# Designing a minibinder against a Tlde1 domain-containing protein

Target sequence: MAWTYNQRTGTLTAPDGQLTATDGYSGAGQGRNNPAMESEANVGPIPRGTYQIRSARHSVHTGPVSMDLAPGTGTHTFGRSAFLIHGDNLTHTASHGCIILRREVREQINGSTDRKLIVQ

Starting binder sequence: SEDERILALLQNEEFTLELFRRRFGELSEEQIAYLRSEFIKYPHLEAYRRIMAMTPEEFRAAARAFNAQ

The two are predicted to dock like this:
Amino acid sequence: MAWTYNQRTGTLTAPDGQLTATDGYSGAGQGRNNPAMESEANVGPIPRGTYQIRSARHSVHTGPVSMDLAPGTGTHTFGRSAFLIHGDNLTHTASHGCIILRREVREQINGSTDRKLIVQ
Amino acid sequence: SEDERILALLQNEEFTLELFRRRFGELSEEQIAYLRSEFIKYPHLEAYRRIMAMTPEEFRAAARAFNAQ
């Protein structure tokens, strides 16, 4: 069972198929939720593929309930690294490739036993 | 550096608001909206410095003025 994040729409679907978020984003500026810029470091959205969701931690850089995403062996990351799910900043410009989701959504993910993420 | 440390905290809304709570006390929704407007208007570190330079009275007045528009 897996969580599913859509690169273009910023939507998150729970493993049971329930739509959990509609206001997520990944990437910066012209690359924000833009699959055409997937390969662009620091700009494009998180690349399509599979990721393992690590346990939440408190990060001084990305805030509370931050979850590292480890790319699966078949995921093409284009040399990009340091993917996480984390919270927003005041201006909704917190991503350079990480997935930004609201606190309550991140807590739902961290409370789940399903730790696979499919980015499509 | 201290600037790098502050910039890191400013990447997260919860940390950012805590910095301003320490300076100005509990923040109203109007005050948070004002902060958001300043962070849109200026680079994050500059917005931080401009607001932290205000007295609490100046901050309250600026937030009221922003929300009266």

All structures and outcomes here are computed predictions, untested by experiment.

## 1. Mutant A8P

Problem: Predict which way A8P, in the binder's first helix, shifts affinity relative to the baseline (the best design so far, initially the starting binder).

Solution: Upward; predicted affinity rises. Ala8 only grazes the target's Val60 and His61, whereas Pro8 rests against His61. Proline's ring probably offers that loop residue more surface. A8P joins the baseline.

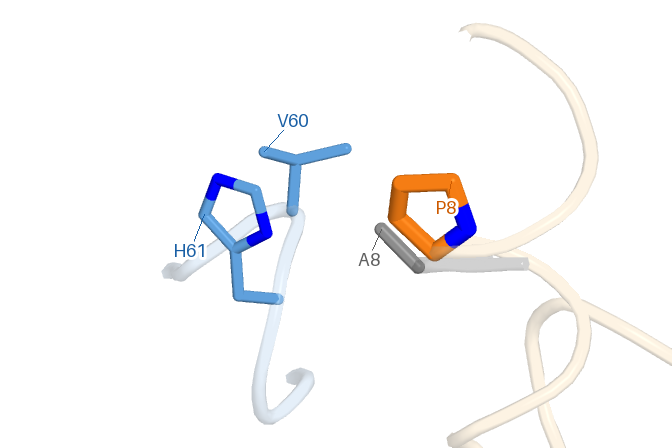
A8P with the old side chain in gray, the new in orange, and target Val60 and His61 in blue. The close-ups each come from a single predicted structure, whose polar contacts are dashed; the text goes by what most predictions agree on, which may be fewer bonds.

## 2. Mutant L10Y/E13I

Problem: Do L10Y and E13I improve predicted binding, or are they a liability?

Solution: They are a severe liability, leaving no reliable pose. In the baseline, Leu10 brushes the target's Asn89, while Glu13 lies against Asn89 and Leu90 and forms a backbone-to-backbone hydrogen bond with Asp88. Branched isoleucine might distort that backbone, or tyrosine might crowd the loop. Both are discarded.

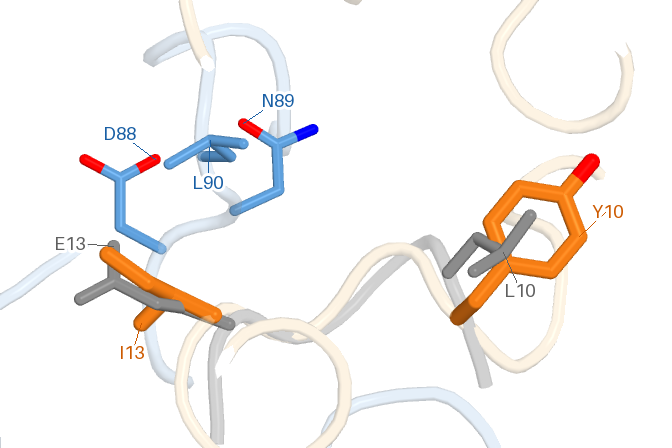
L10Y and E13I near target Asp88, Asn89 and Leu90.

## 3. Mutant E14N

Problem: If built, would E14N be expected to outbind the baseline?

Solution: Probably not; it would fall far short. Glu14, in the second helix, forms a salt bridge with the target's Arg103. Shorter, uncharged asparagine cannot replace it, which likely explains why no convincing complex emerges. Glu14 stays.

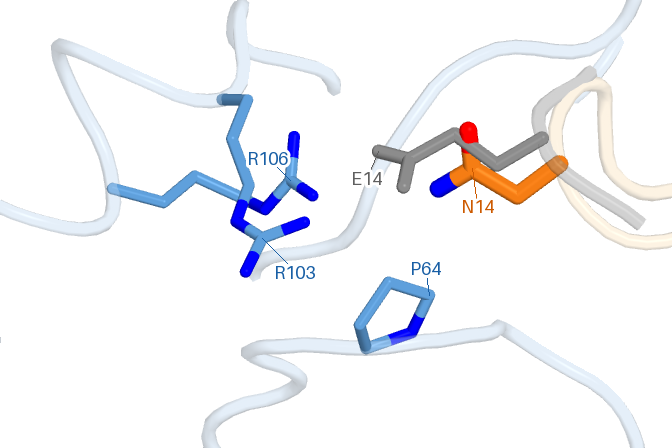
E14N near target Pro64, Arg103 and Arg106.

## 4. Mutant F15A/R36K

Problem: Predict how F15A with R36K shifts affinity.

Solution: Sharply downward, with no dependable predicted pose. Phe15 covers the target's His58, Ser59, Val60, Gly63 and Pro64. Arg36, in the third helix, leans on the target's Leu90 and hydrogen-bonds to its backbone. Alanine offers less surface and lysine fewer hydrogen-bonding options, so either could be responsible. Neither is kept.

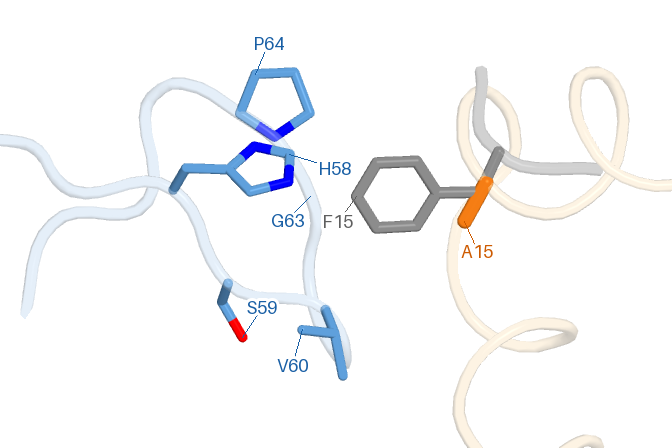
F15A beside target His58, Ser59, Val60, Gly63 and Pro64.

## 5. Mutant L17F/H44K

Problem: Do L17F and H44K help or hinder modelled binding?

Solution: They hinder it greatly, and the pose becomes uncertain. In the baseline, Leu17 touches the target's Leu90, and His44, in the fourth helix, hydrogen-bonds to Thr91. Flexible, charged lysine may replace that ring poorly, though the pair cannot isolate a cause. The baseline stands.

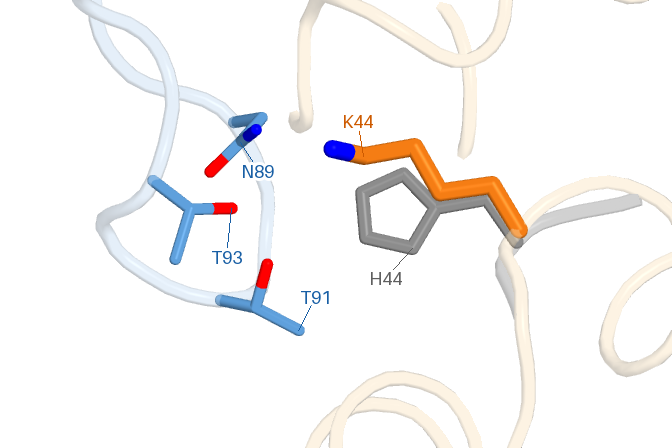
H44K, overlaid on the earlier design's pose, near target Asn89, Thr91 and Thr93.

## 6. Mutant F15N/H44F

Problem: Would F15N with H44F be predicted to beat the baseline?

Solution: Most likely, yes. Asn15 trades phenylalanine's broad contact for a hydrogen bond to the target's Val60 backbone. Phe44 makes the opposite trade, losing the bond to Thr91 but settling against Asn89 and Thr91. The binder's Asn12 and Glu14 also gain contact with Thr62 and Pro64, respectively.

An exposed loop backbone plausibly suits a small amide, and position 15 evidently need not be aromatic. The substitutions share the credit and both carry forward.

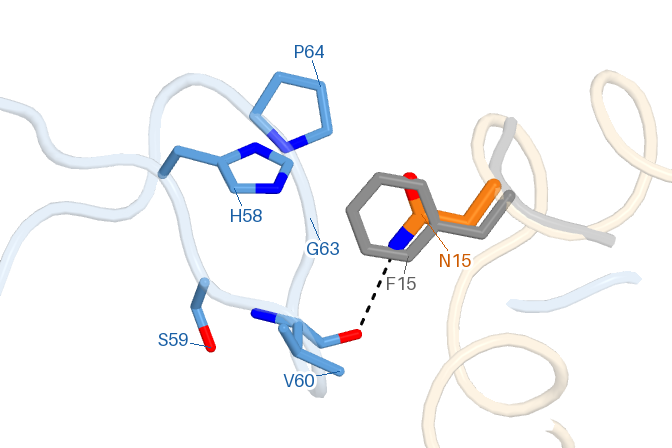
F15N beside target His58, Ser59, Val60, Gly63 and Pro64.

## 7. Mutant N12S/F44W

Problem: Predict the direction in which N12S and F44W move affinity.

Solution: Downward; affinity likely drops. Asn12, in a binder loop, hydrogen-bonds to the target's Thr62 backbone and touches Thr62 and Gly63. Ser12 retains only the Thr62 packing, perhaps because it is shorter. Trp44 meets the same residues as Phe44, while Leu17 slips off the target's Leu90. The lost bond is a plausible but unproven cause. Both substitutions are dropped.

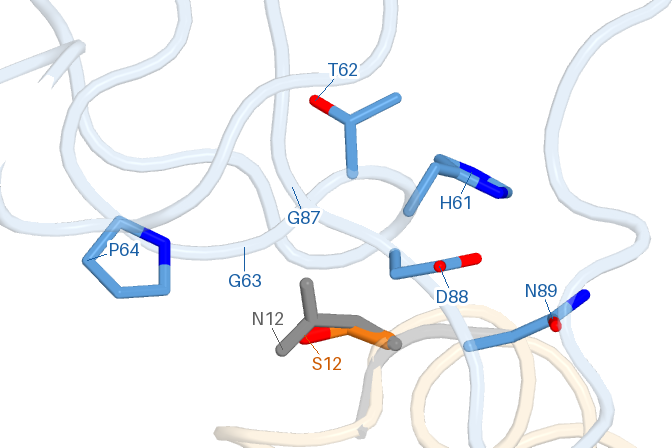
N12S near target His61, Thr62, Gly63 and Asp88.

## 8. Mutant L9F/I40N

Problem: Are L9F and I40N an asset or a liability for predicted binding?

Solution: Neither; they are about neutral. Phe9 meets the target's Val60 as Leu9 does, and Asn40 meets Thr91 as Ile40 does. These contacts seem tolerant of changes in size and polarity, respectively. The baseline is unchanged.

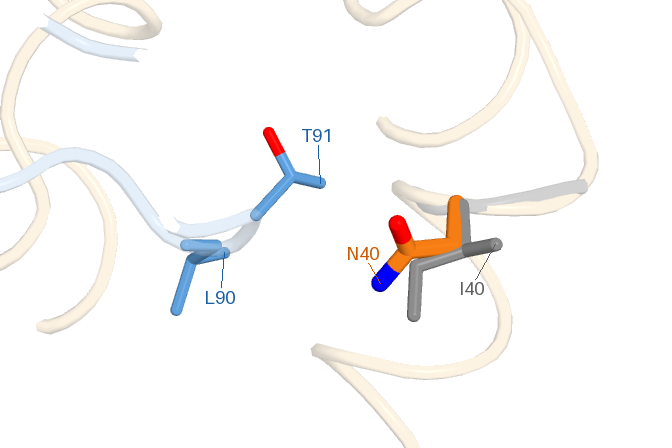
I40N beside target Leu90 and Thr91.

## 9. Mutant E30A

Problem: If made, would E30A be expected to bind better than the baseline?

Solution: Probably not; they would be about even. This third-helix position has no lasting target contact as glutamate or alanine, so its charge seems dispensable. Glu30 remains.

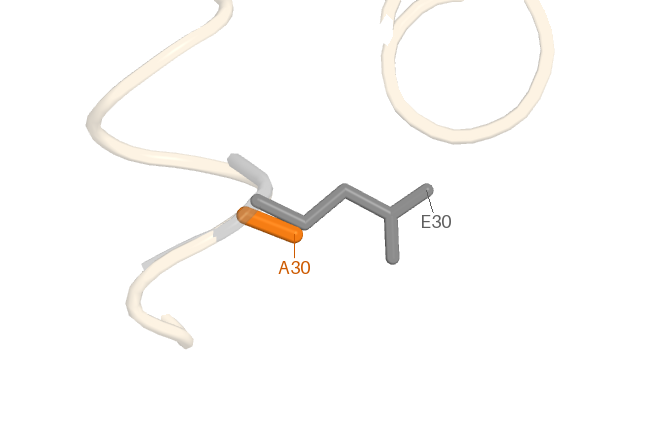
E30A, with no target residue close enough to draw.

## 10. Mutant F39I

Problem: Predict how F39I, in the third helix, shifts affinity.

Solution: Steeply downward; no credible complex is predicted. Phe39 presses against the target's Leu90. Isoleucine is also hydrophobic, so the ring's reach and flat shape probably matter. Phe39 stays.

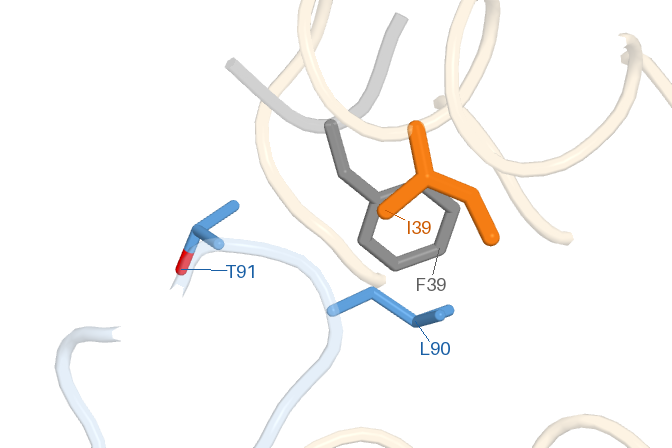
F39I near target Leu90 and Thr91.

## 11. Mutant L35I/R49K

Problem: Do L35I and R49K improve modelled binding or weaken it?

Solution: They improve it. Leu35 has no persistent target contact, while Ile35 just reaches Leu90. Position 49 makes none as arginine or lysine. Elsewhere, Asn15 adds a hydrogen bond to the target's Ser59 backbone, and Leu17 loosens against Leu90. A subtle repositioning may be responsible, but the substituted residues' own contacts explain little. Both enter the baseline.

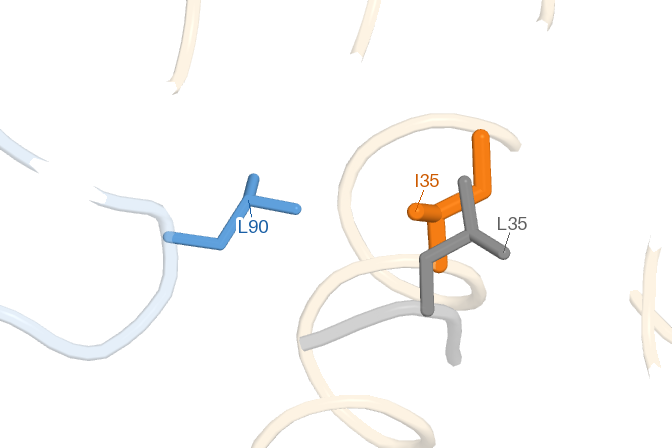
L35I near target Leu90.

## 12. Mutant L17F

Problem: Would L17F alone be predicted to outbind the baseline?

Solution: Probably not; they would be level. Phe17 packs against the target's Leu90, which Leu17 only skims, and the binder's Glu13 gains contact with Asp88. Extra contact need not bring a gain. This tolerance casts suspicion on H44K in mutant 5, although the baseline has since changed. Leu17 stays.

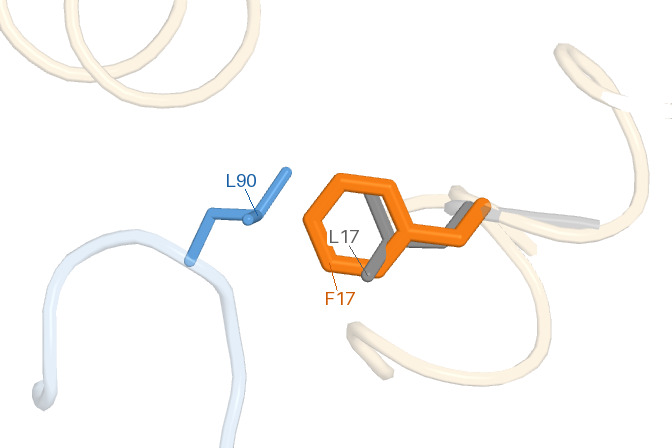
L17F beside target Leu90.

## 13. Mutant E58Q

Problem: Predict which way E58Q, in the binder's fifth helix, moves affinity.

Solution: Neither direction; affinity is likely unchanged. Neither side chain steadily touches the target, which probably explains why the charge matters little. Glu58 is retained.

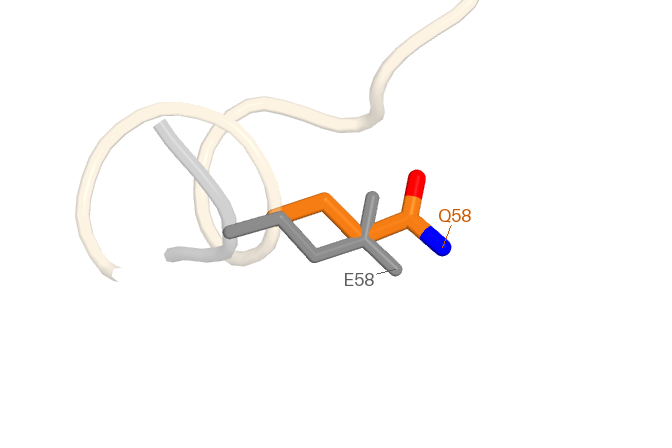
E58Q, with no target residue within drawing range.

## 14. Mutant L17F/R22K

Problem: Does L17F with R22K help or hurt predicted binding?

Solution: Neither; the pair is roughly neutral. Phe17 again meets the target's Leu90, and Glu13 meets Asp88. Position 22, in the second helix, stays positive and makes no regular target contact. Neither substitution is adopted.

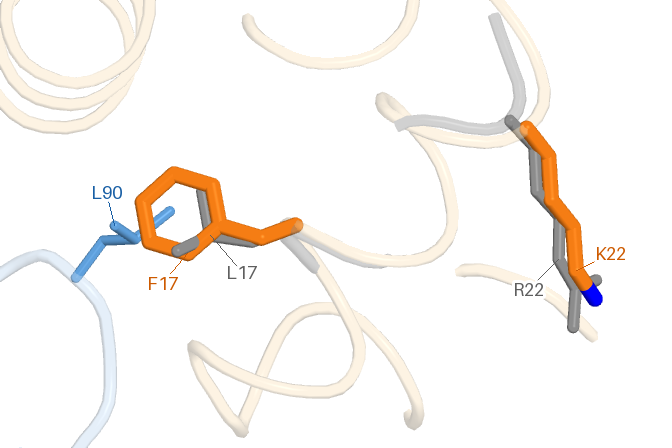
L17F and R22K, shown with target Leu90.

## 15. Mutant L17F/E30A

Problem: If built, would L17F with E30A be expected to beat the baseline?

Solution: Probably not; they would roughly tie. The same contacts with the target's Leu90 and Asp88 return, while Ala30 adds none. These individually neutral substitutions remain neutral together and are set aside.

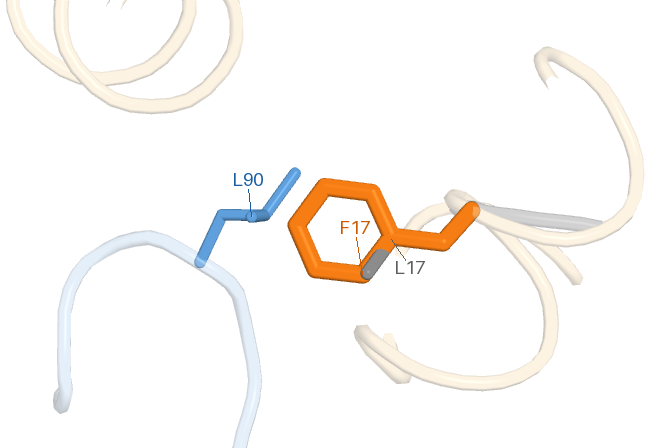
L17F next to target Leu90.

## 16. Mutant N12R/E13D

Problem: Predict how N12R with E13D shifts affinity.

Solution: Far downward, with no trustworthy predicted pose. Asn12 and Glu13 hydrogen-bond to the target's backbone at Thr62 and Asp88, respectively, linking two loops. Arginine may be too bulky, or aspartate too short to lie against Asn89 and Leu90. Both are rejected.

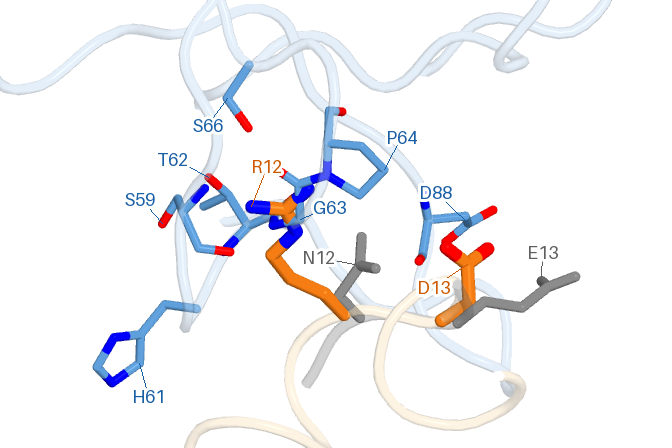
N12R and E13D, overlaid on the earlier design's pose, near target Thr62, Gly63 and Asp88.

## What the predictions favor

Mutant 11, carrying A8P, F15N, L35I, H44F and R49K, is the best design. It has a confidently modelled interface and is predicted to bind far better than the starting binder.

Final sequence: SEDERILPLLQNEENTLELFRRRFGELSEEQIAYIRSEFIKYPFLEAYKRIMAMTPEEFRAAARAFNAQ

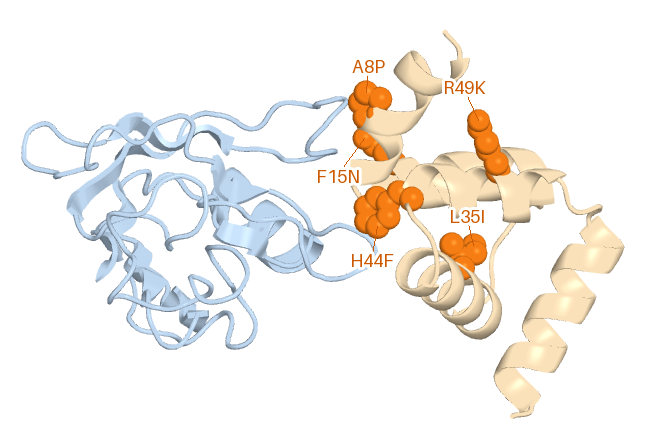
The final complex, with the target pale blue, the binder pale orange and the substituted side chains as orange spheres.

Along the target's loop from Ser59 to Pro64, the predictions favor Pro8 against His61, a hydrophobic residue at position 9 against Val60, and small amides, Asn12 and Asn15, that bond to the backbone. Glu14 supplies negative charge for the target's Arg103 and, in the final complex, Arg106.

On the other loop, the target's Leu90 is surrounded by the binder's Glu13, Thr16, Arg36 and Phe39, with Glu13 and Arg36 also making hydrogen bonds to the loop's backbone. Phe44 lays an uncharged ring against Asn89 and Thr91.

The clearest things to avoid are losing Glu14's charge or Phe39's ring. Replacing Asn12, Glu13 or Arg36, or placing lysine at 44, also looks risky, though each is tested only in combination. Added bulk at 17 and the substitutions tried at 22, 30 and 58 bring no predicted benefit.